# Fitting a helical minibinder to peptide chain release factor 1

How does a small protein grip a helical surface where greasy side chains sit among amides and charges? It must cover the nonpolar patches while leaving the polar groups suitable partners. That is the problem posed by this site on peptide chain release factor 1 from Flavobacteriales.

Target sequence: MSEALDPRIAKLKERIDAWKSKVEGFEKEYSSNEADAVYGRFDRVENMKKNVARLEEYFNEIQGKAGAEYIQISNQMEAYFISLDISEHKLPLNVLQQDPKGA

Starting binder, 63 residues with two helices facing the site: SLRELAERMIPRMRETVRENVEANARSMSDEEAEEMRQEMDEAMDERAERLREQFAEAEEASS

Backbone model:
Amino acid sequence: MSEALDPRIAKLKERIDAWKSKVEGFEKEYSSNEADAVYGRFDRVENMKKNVARLEEYFNEIQGKAGAEYIQISNQMEAYFISLDISEHKLPLNVLQQDPKGA
Amino acid sequence: SLRELAERMIPRMRETVRENVEANARSMSDEEAEEMRQEMDEAMDERAERLREQFAEAEEASS
Repeated sequence: MSEALDPRIAKLKERIDAWKSKVEGFEKEYSSNEADAVYGRFDRVENMKKNVARLEEYFNEIQGKAGAEYIQISNQMEAYFISLDISEHKLPLNVLQQDPKGA
Repeated sequence: SLRELAERMIPRMRETVRENVEANARSMSDEEAEEMRQEMDEAMDERAERLREQFAEAEEASS
């Protein structure tokens, strides 16, 4: 029995890892441009980090779940993904435009 | 029931996203924050319907 038993769980991990990398990139960019990344951007990145941490917690919780529990946890995770997507959409920094993940 | 569970989950999911909107609103104009809230509400309405569909299907399969 492998960790990739359910491809939906594997995709959730990929999505979380992608967001984690993206948020880390935002954080480094603000640190490099402290004179430029003063108000608002830092708070948003901090909040996005909290959302990624929440996603990682749910990912641990969803392991081994099936049926209704899977549906419950995965939809809670989707709420956090929506939050991250909307937060990035309104972020003034356009260096890392939204990822071309395709629909 | 799964239907009851869905109805408990939906406001929690909305509150999660709303906390994000409020955190971002500190650095936005009132107009931008309102636009973001509207986008949030639309996305959460769609997600809530999908959640209800998934639970309804699961409940019928178990009944």

All structures and binding outcomes here are in silico predictions, with designs judged by a model's interface score rather than by measurement. Each variant is compared with the baseline, the best design so far. Mutated residues always belong to the binder, and the residues they contact belong to the target.

## L51->E

L51, in helix 2, rests against target N75. What does a carboxylate do in its place?

Prediction: Predicted affinity falls. E51 hardly reaches N75, while binder Q54 loses its hydrogen bond to N75 and binder R47 its salt bridge to E78. Leucine probably supports this polar network.

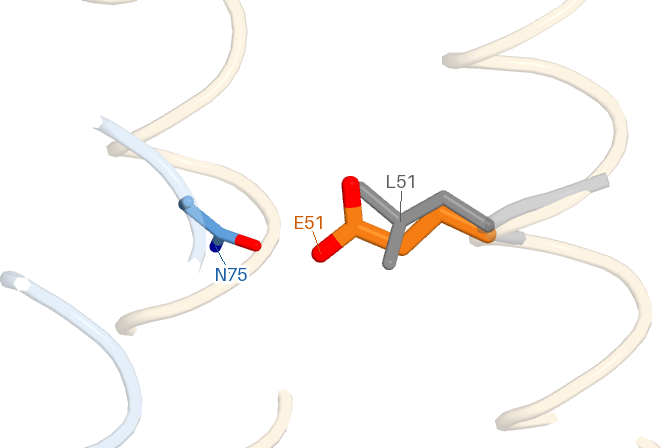
L51->E beside target N75, with the old binder laid onto the new pose; the old side chain is gray, the new one orange and target residues blue. Only one of the repeated predictions is pictured each time, with dashes for its possible hydrogen bonds; only those that persist from model to model count as bonds in the text.

## T16->E and V17->S

In helix 1, T16 lies against target Y80 and V17 against A79. How does a more polar pair fare?

Prediction: It is expected to hurt greatly. E16 hydrogen bonds to Q76 and Y80, but S17 only grazes A79, and binder R47 loses its salt bridge. Lost nonpolar cover may outweigh the new bonds, though neither mutation is isolated.

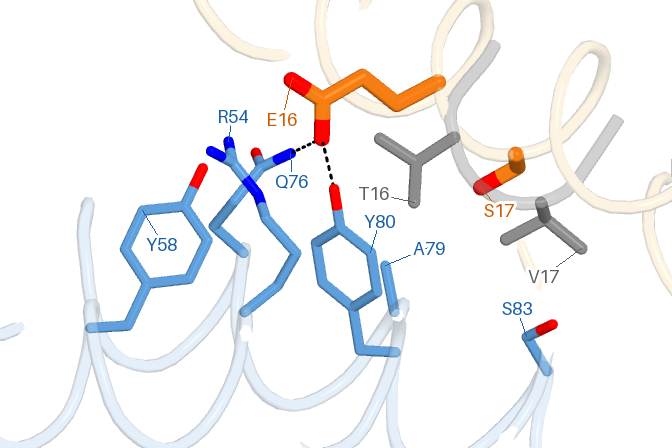
T16->E and V17->S with target Q76, A79, Y80 and S83.

## Q54->S

Q54, in helix 2, touches target I71 and hydrogen bonds to N75. Can a shorter polar residue do this job?

Prediction: The variant is inferior by the score. S54 makes no lasting contact, probably because serine cannot span the gap.

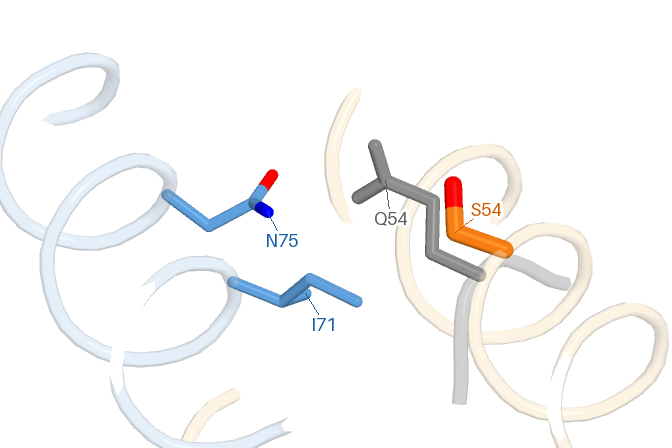
Q54->S with target I71 and N75.

## M9->W, S27->D and E35->Y

M9 leans on target Q72, S27 hydrogen bonds to R44, and E35 forms a salt bridge with K90. What follows from introducing two aromatics and an acid?

Prediction: Predicted affinity drops. W9 adds a hydrogen bond to Q72, but D27 and Y35 merely brush the target, and binder E39 also loses its bridge to K90. The lost polar contacts may share the blame.

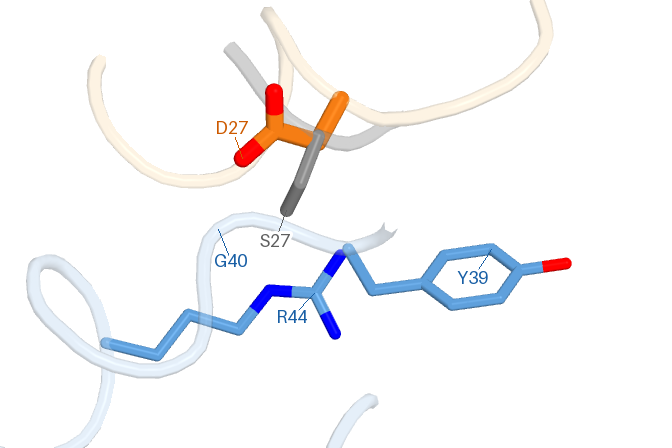
S27->D with target Y39, G40 and R44.

## N20->L

N20, in helix 1, hydrogen bonds to target N47 and N51 and sits against S83. What if a hydrocarbon of similar size replaces the amide?

Prediction: This is expected to hurt. L20 touches N47 and S83 but cannot hydrogen bond through its side chain, which likely leaves the target's amides less well satisfied.

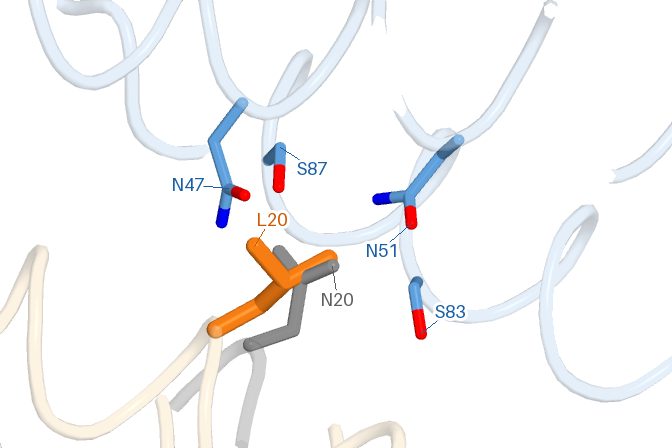
N20->L among target N47, N51, S83 and S87.

## L5->K

L5, early in helix 1, rests on target Q72. How does lysine compare?

Prediction: Predicted affinity rises, and K5 joins the baseline. Its amine hydrogen bonds to Q72, apparently suiting that amide better than nonpolar contact alone.

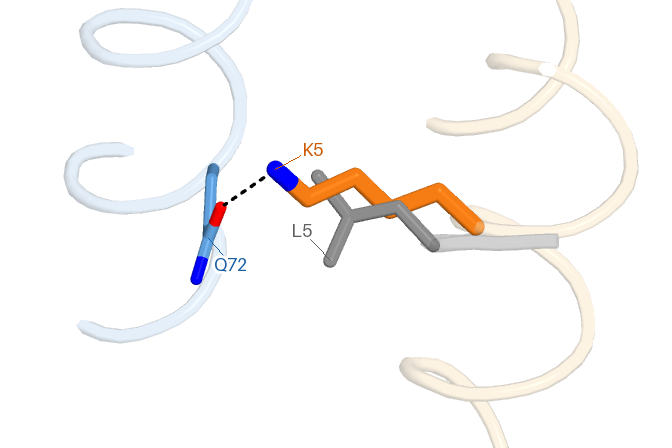
L5->K beside target Q72.

## E35->F

E35, in helix 2, pairs with target K90. What happens when a ring replaces the charge?

Prediction: The score is about level, and the baseline stays. F35 gives up the bridge and only skims H89. This ion pair seems to contribute little, perhaps because water competes for both charges.

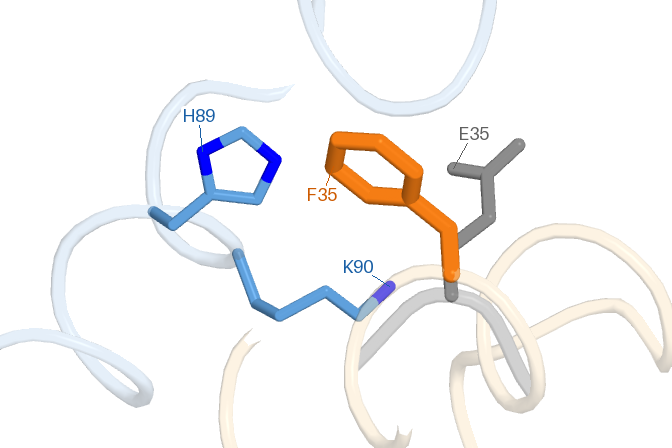
E35->F near target H89 and K90.

## M13->L, T16->Q and R47->K

M13 covers target N75 and A79, and T16 touches Y80. Binder R47 lies along E78 and I82, forming a salt bridge with E78 and a hydrogen bond with N75. How do these fairly conservative swaps fare?

Prediction: The variant is far inferior by the score. L13 and Q16 keep their partners and add Q76, but K47 loses both polar bonds. Lysine lacks arginine's broad, forked head, making it the likeliest culprit of the three.

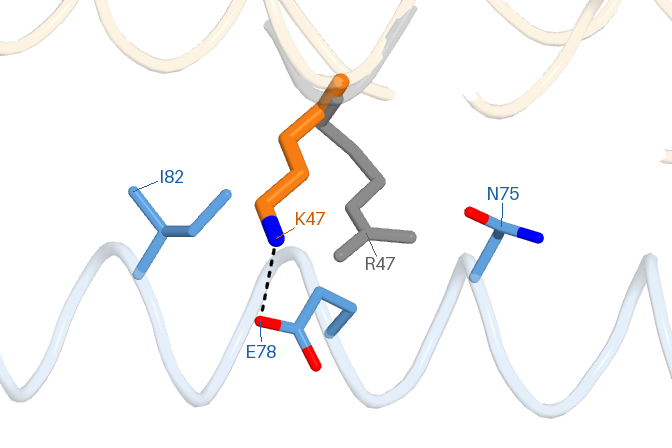
R47->K with target N75, E78 and I82.

## V17->E and M44->K

V17 touches target A79 and I82, and binder M44 also meets I82. What do opposite charges do here?

Prediction: Predicted affinity falls sharply. The model cannot place the binder reliably, so no new contacts can be read. Burying charges against a nonpolar patch is a plausible cause.

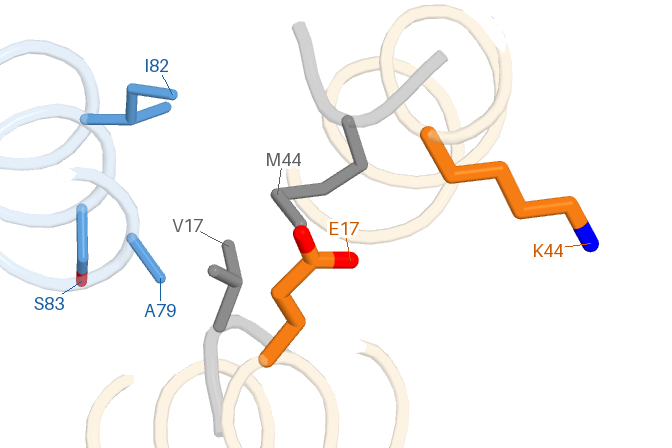
V17->E and M44->K near target A79, I82 and S83.

## E4->R, N24->D and E32->D

E4 has no stable target contact, and E32 only grazes K90. N24, late in helix 1, lies against target R44 and hydrogen bonds to S87. What does rearranging the charges do?

Prediction: It is expected to help, and all three mutations enter the baseline. D24 keeps those contacts and adds a salt bridge to R44, while R4 and D32 remain largely uninvolved. The bridge is the natural explanation, though D24 is not tested alone.

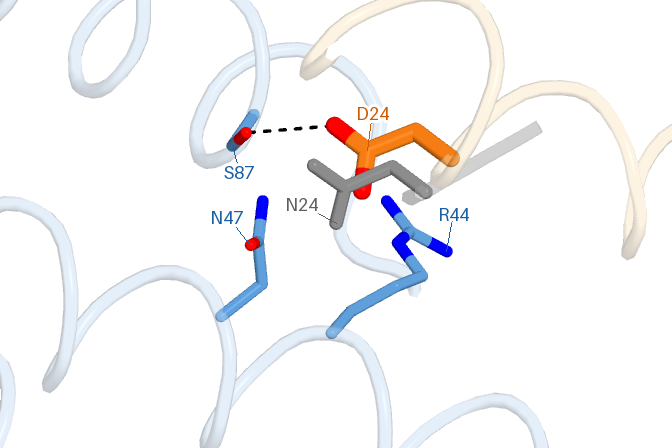
N24->D with target R44, N47 and S87.

## M13->R and N20->D

M13 covers target N75 and A79, while N20 now hydrogen bonds to N47, N51 and S83. How does the site respond to charges at both positions?

Prediction: The variant is far inferior by the score, with no dependable binding geometry. Arginine may be hard to bury over A79, and aspartate cannot donate hydrogen bonds as asparagine does. Either could be responsible.

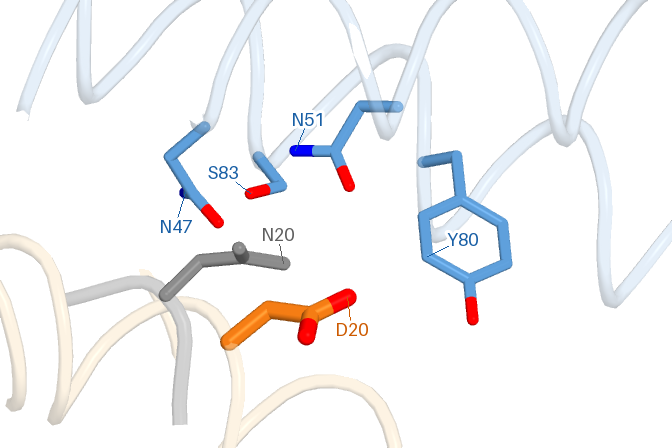
N20->D near target N47, N51, Y80 and S83.

## N20->H and D24->Q

N20 bonds to target N47, N51 and S83, and D24 to R44 and S87. What do larger polar residues offer?

Prediction: Predicted affinity declines. H20 keeps a hydrogen bond only to N51, and Q24 holds S87 but loses the bridge to R44. Both losses could contribute.

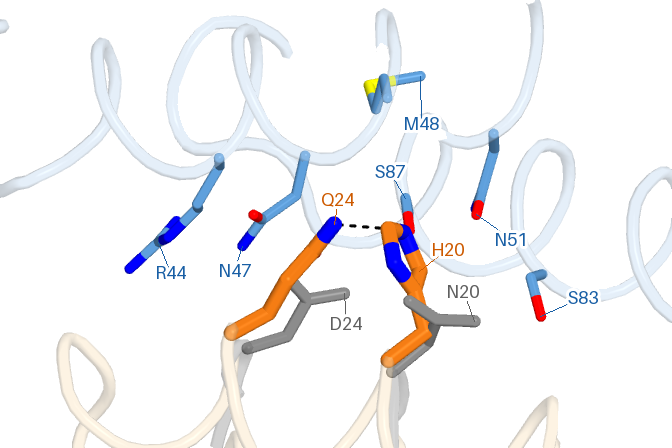
N20->H and D24->Q with target R44, N47, N51, S83 and S87.

## R47->L and L51->Q

Binder R47 bonds to target N75 and E78, and binder L51 rests on N75. Can they trade polar and nonpolar roles?

Prediction: The exchange is expected to hurt badly. Q51 does hydrogen bond to N75, and L47 touches E78, A79 and I82, but the salt bridge is gone. Leaving E78 unpaired is a likely cost.

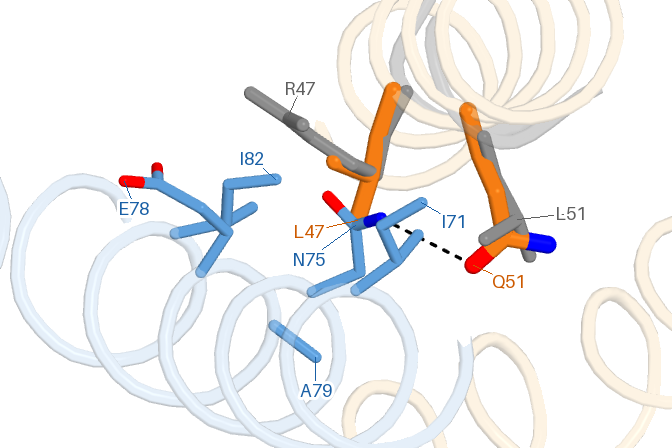
R47->L and L51->Q with target I71, N75, E78, A79 and I82.

## T16->V and L51->Y

T16 touches target Y80, and binder L51 touches N75. What comes of offering more nonpolar surface?

Prediction: The variant is inferior by the score. V16 adds contact with A79, and Y51 spreads over I71, Q72 and N75. These broader contacts do not explain the decline.

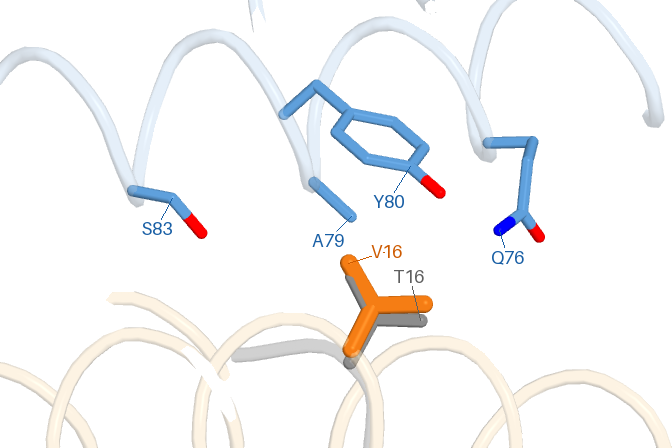
T16->V with target Q76, A79, Y80 and S83.

## E35->D

E35 lies against target K90 in a salt bridge. Does the acid's length matter?

Prediction: Predicted affinity is essentially unchanged, and E35 stays. D35 scarcely reaches K90, so, as with phenylalanine, the bridge looks dispensable.

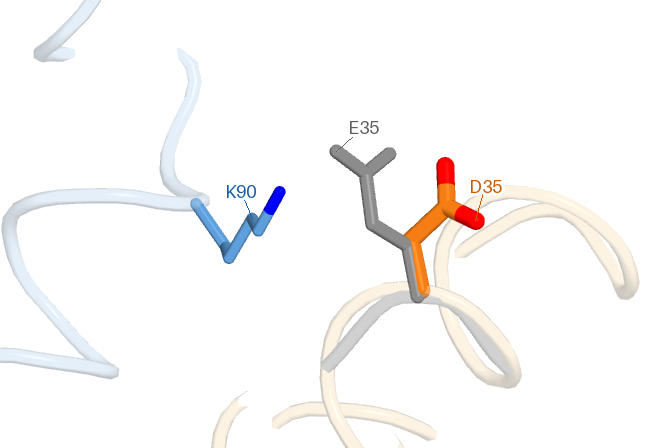
E35->D beside target K90.

## A23->T and M40->G

A23, in helix 1, has no stable contact, and binder M40, in helix 2, only brushes target I86. What if one grows and the other shrinks?

Prediction: The variant is superior by the score and becomes the baseline. T23 reaches target N47, and G40 remains marginal. Binder T16 gains A79 and M28 gains R44, while binder M44 leaves I82. The new threonine contact may help, or removing bulk may let the helices settle, since glycine itself usually destabilizes a helix.

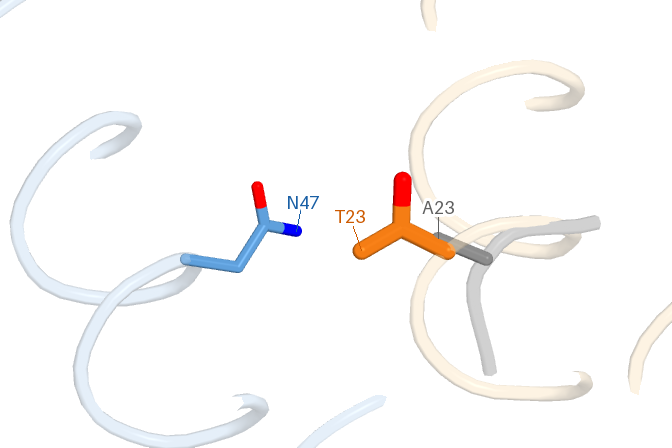
A23->T beside target N47.

## L2->I and Q54->T

L2 rests on target A68, and Q54 engages I71 and N75. How do side chains that branch close to the backbone fare?

Prediction: Predicted affinity falls steeply. Neither I2 nor T54 holds a contact, and the K5 bond to Q72 and the R47 bridge to E78 disappear. Threonine, like serine, seems too short at 54, though I2 may add to the loss.

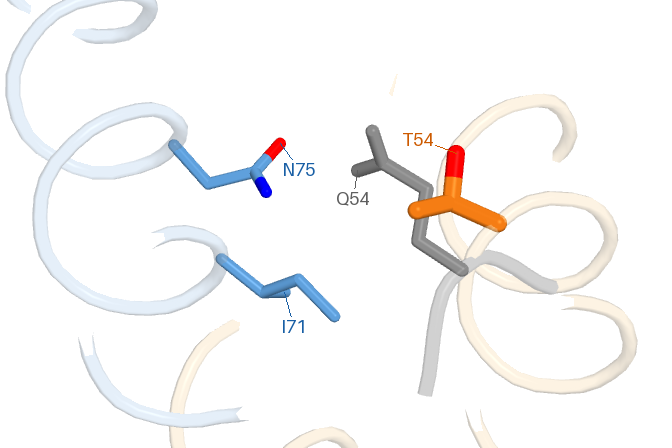
Q54->T with target I71 and N75.

## M28->F and R47->E

M28, in the binder's loop, touches target R44 and K90, while binder R47 pairs with E78. What do a ring and a charge reversal bring?

Prediction: They are expected to hurt severely. F28 extends its contacts to V95, but E47 drops the N75 bond and puts negative charge beside E78. Repulsion probably compounds the lost bridge.

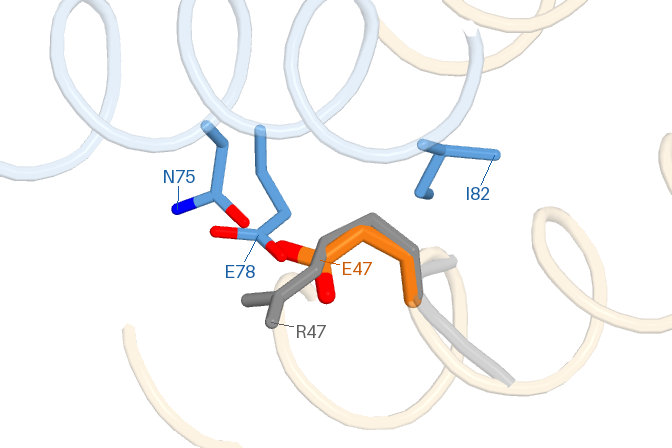
R47->E with target N75, E78 and I82.

## S27->K and R47->K

S27 now sits against target G40, and binder R47 bonds to N75 and E78. How does lysine serve at both positions?

Prediction: The variant is far inferior by the score. K27 gains a salt bridge to target D43, but K47 again loses both polar bonds, and contacts with A68, I71 and Q72 slip. Positive charge alone seems insufficient at 47.

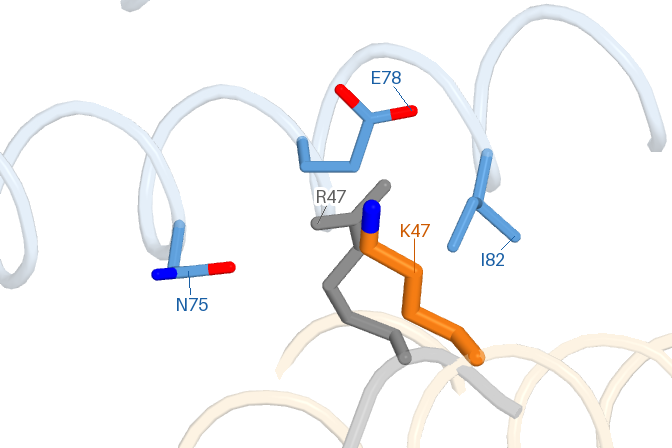
R47->K with target N75, E78 and I82.

## What this target wants from a binder

The best design carries E4->R, L5->K, A23->T, N24->D, E32->D and M40->G. It is far superior to the start by the score, and its interface is modelled with confidence.

Final sequence: SLRRKAERMIPRMRETVRENVETDARSMSDEDAEEMRQEGDEAMDERAERLREQFAEAEEASS

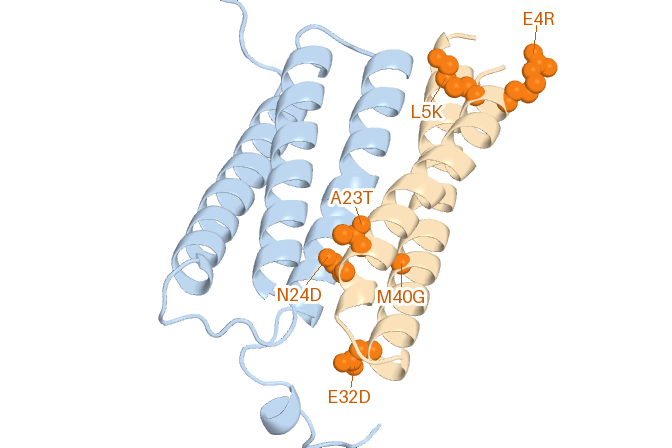
The final complex, with the target pale blue, the binder pale orange and side chains that differ from the start as orange spheres.

The predictions favor polar side chains with the right reach and bonding pattern. In helix 2, that means R47 spanning target N75 and E78, and Q54 reaching I71 and N75. Every variant replacing R47 is far inferior, although each carries other mutations too. In helix 1, they favor N20 among target N47, N51 and S83, and K5 beside Q72. With less certainty, they favor T23 by target N47 and D24 by R44 and S87, although the salt bridge from D24 is not seen in the final model.

Around these, the predictions favor moderately sized nonpolar residues: L51 against target N75, and M13 and V17 over the surface formed by A79 and I82. Binder position 35 tolerates either a ring or a shorter acid.

They argue against charges over the nonpolar patch, acids at binder positions 47 and 51, short side chains at 54, and giving up the amide at 20. An added contact is no guarantee of higher predicted affinity, especially when existing polar bonds are lost along the way.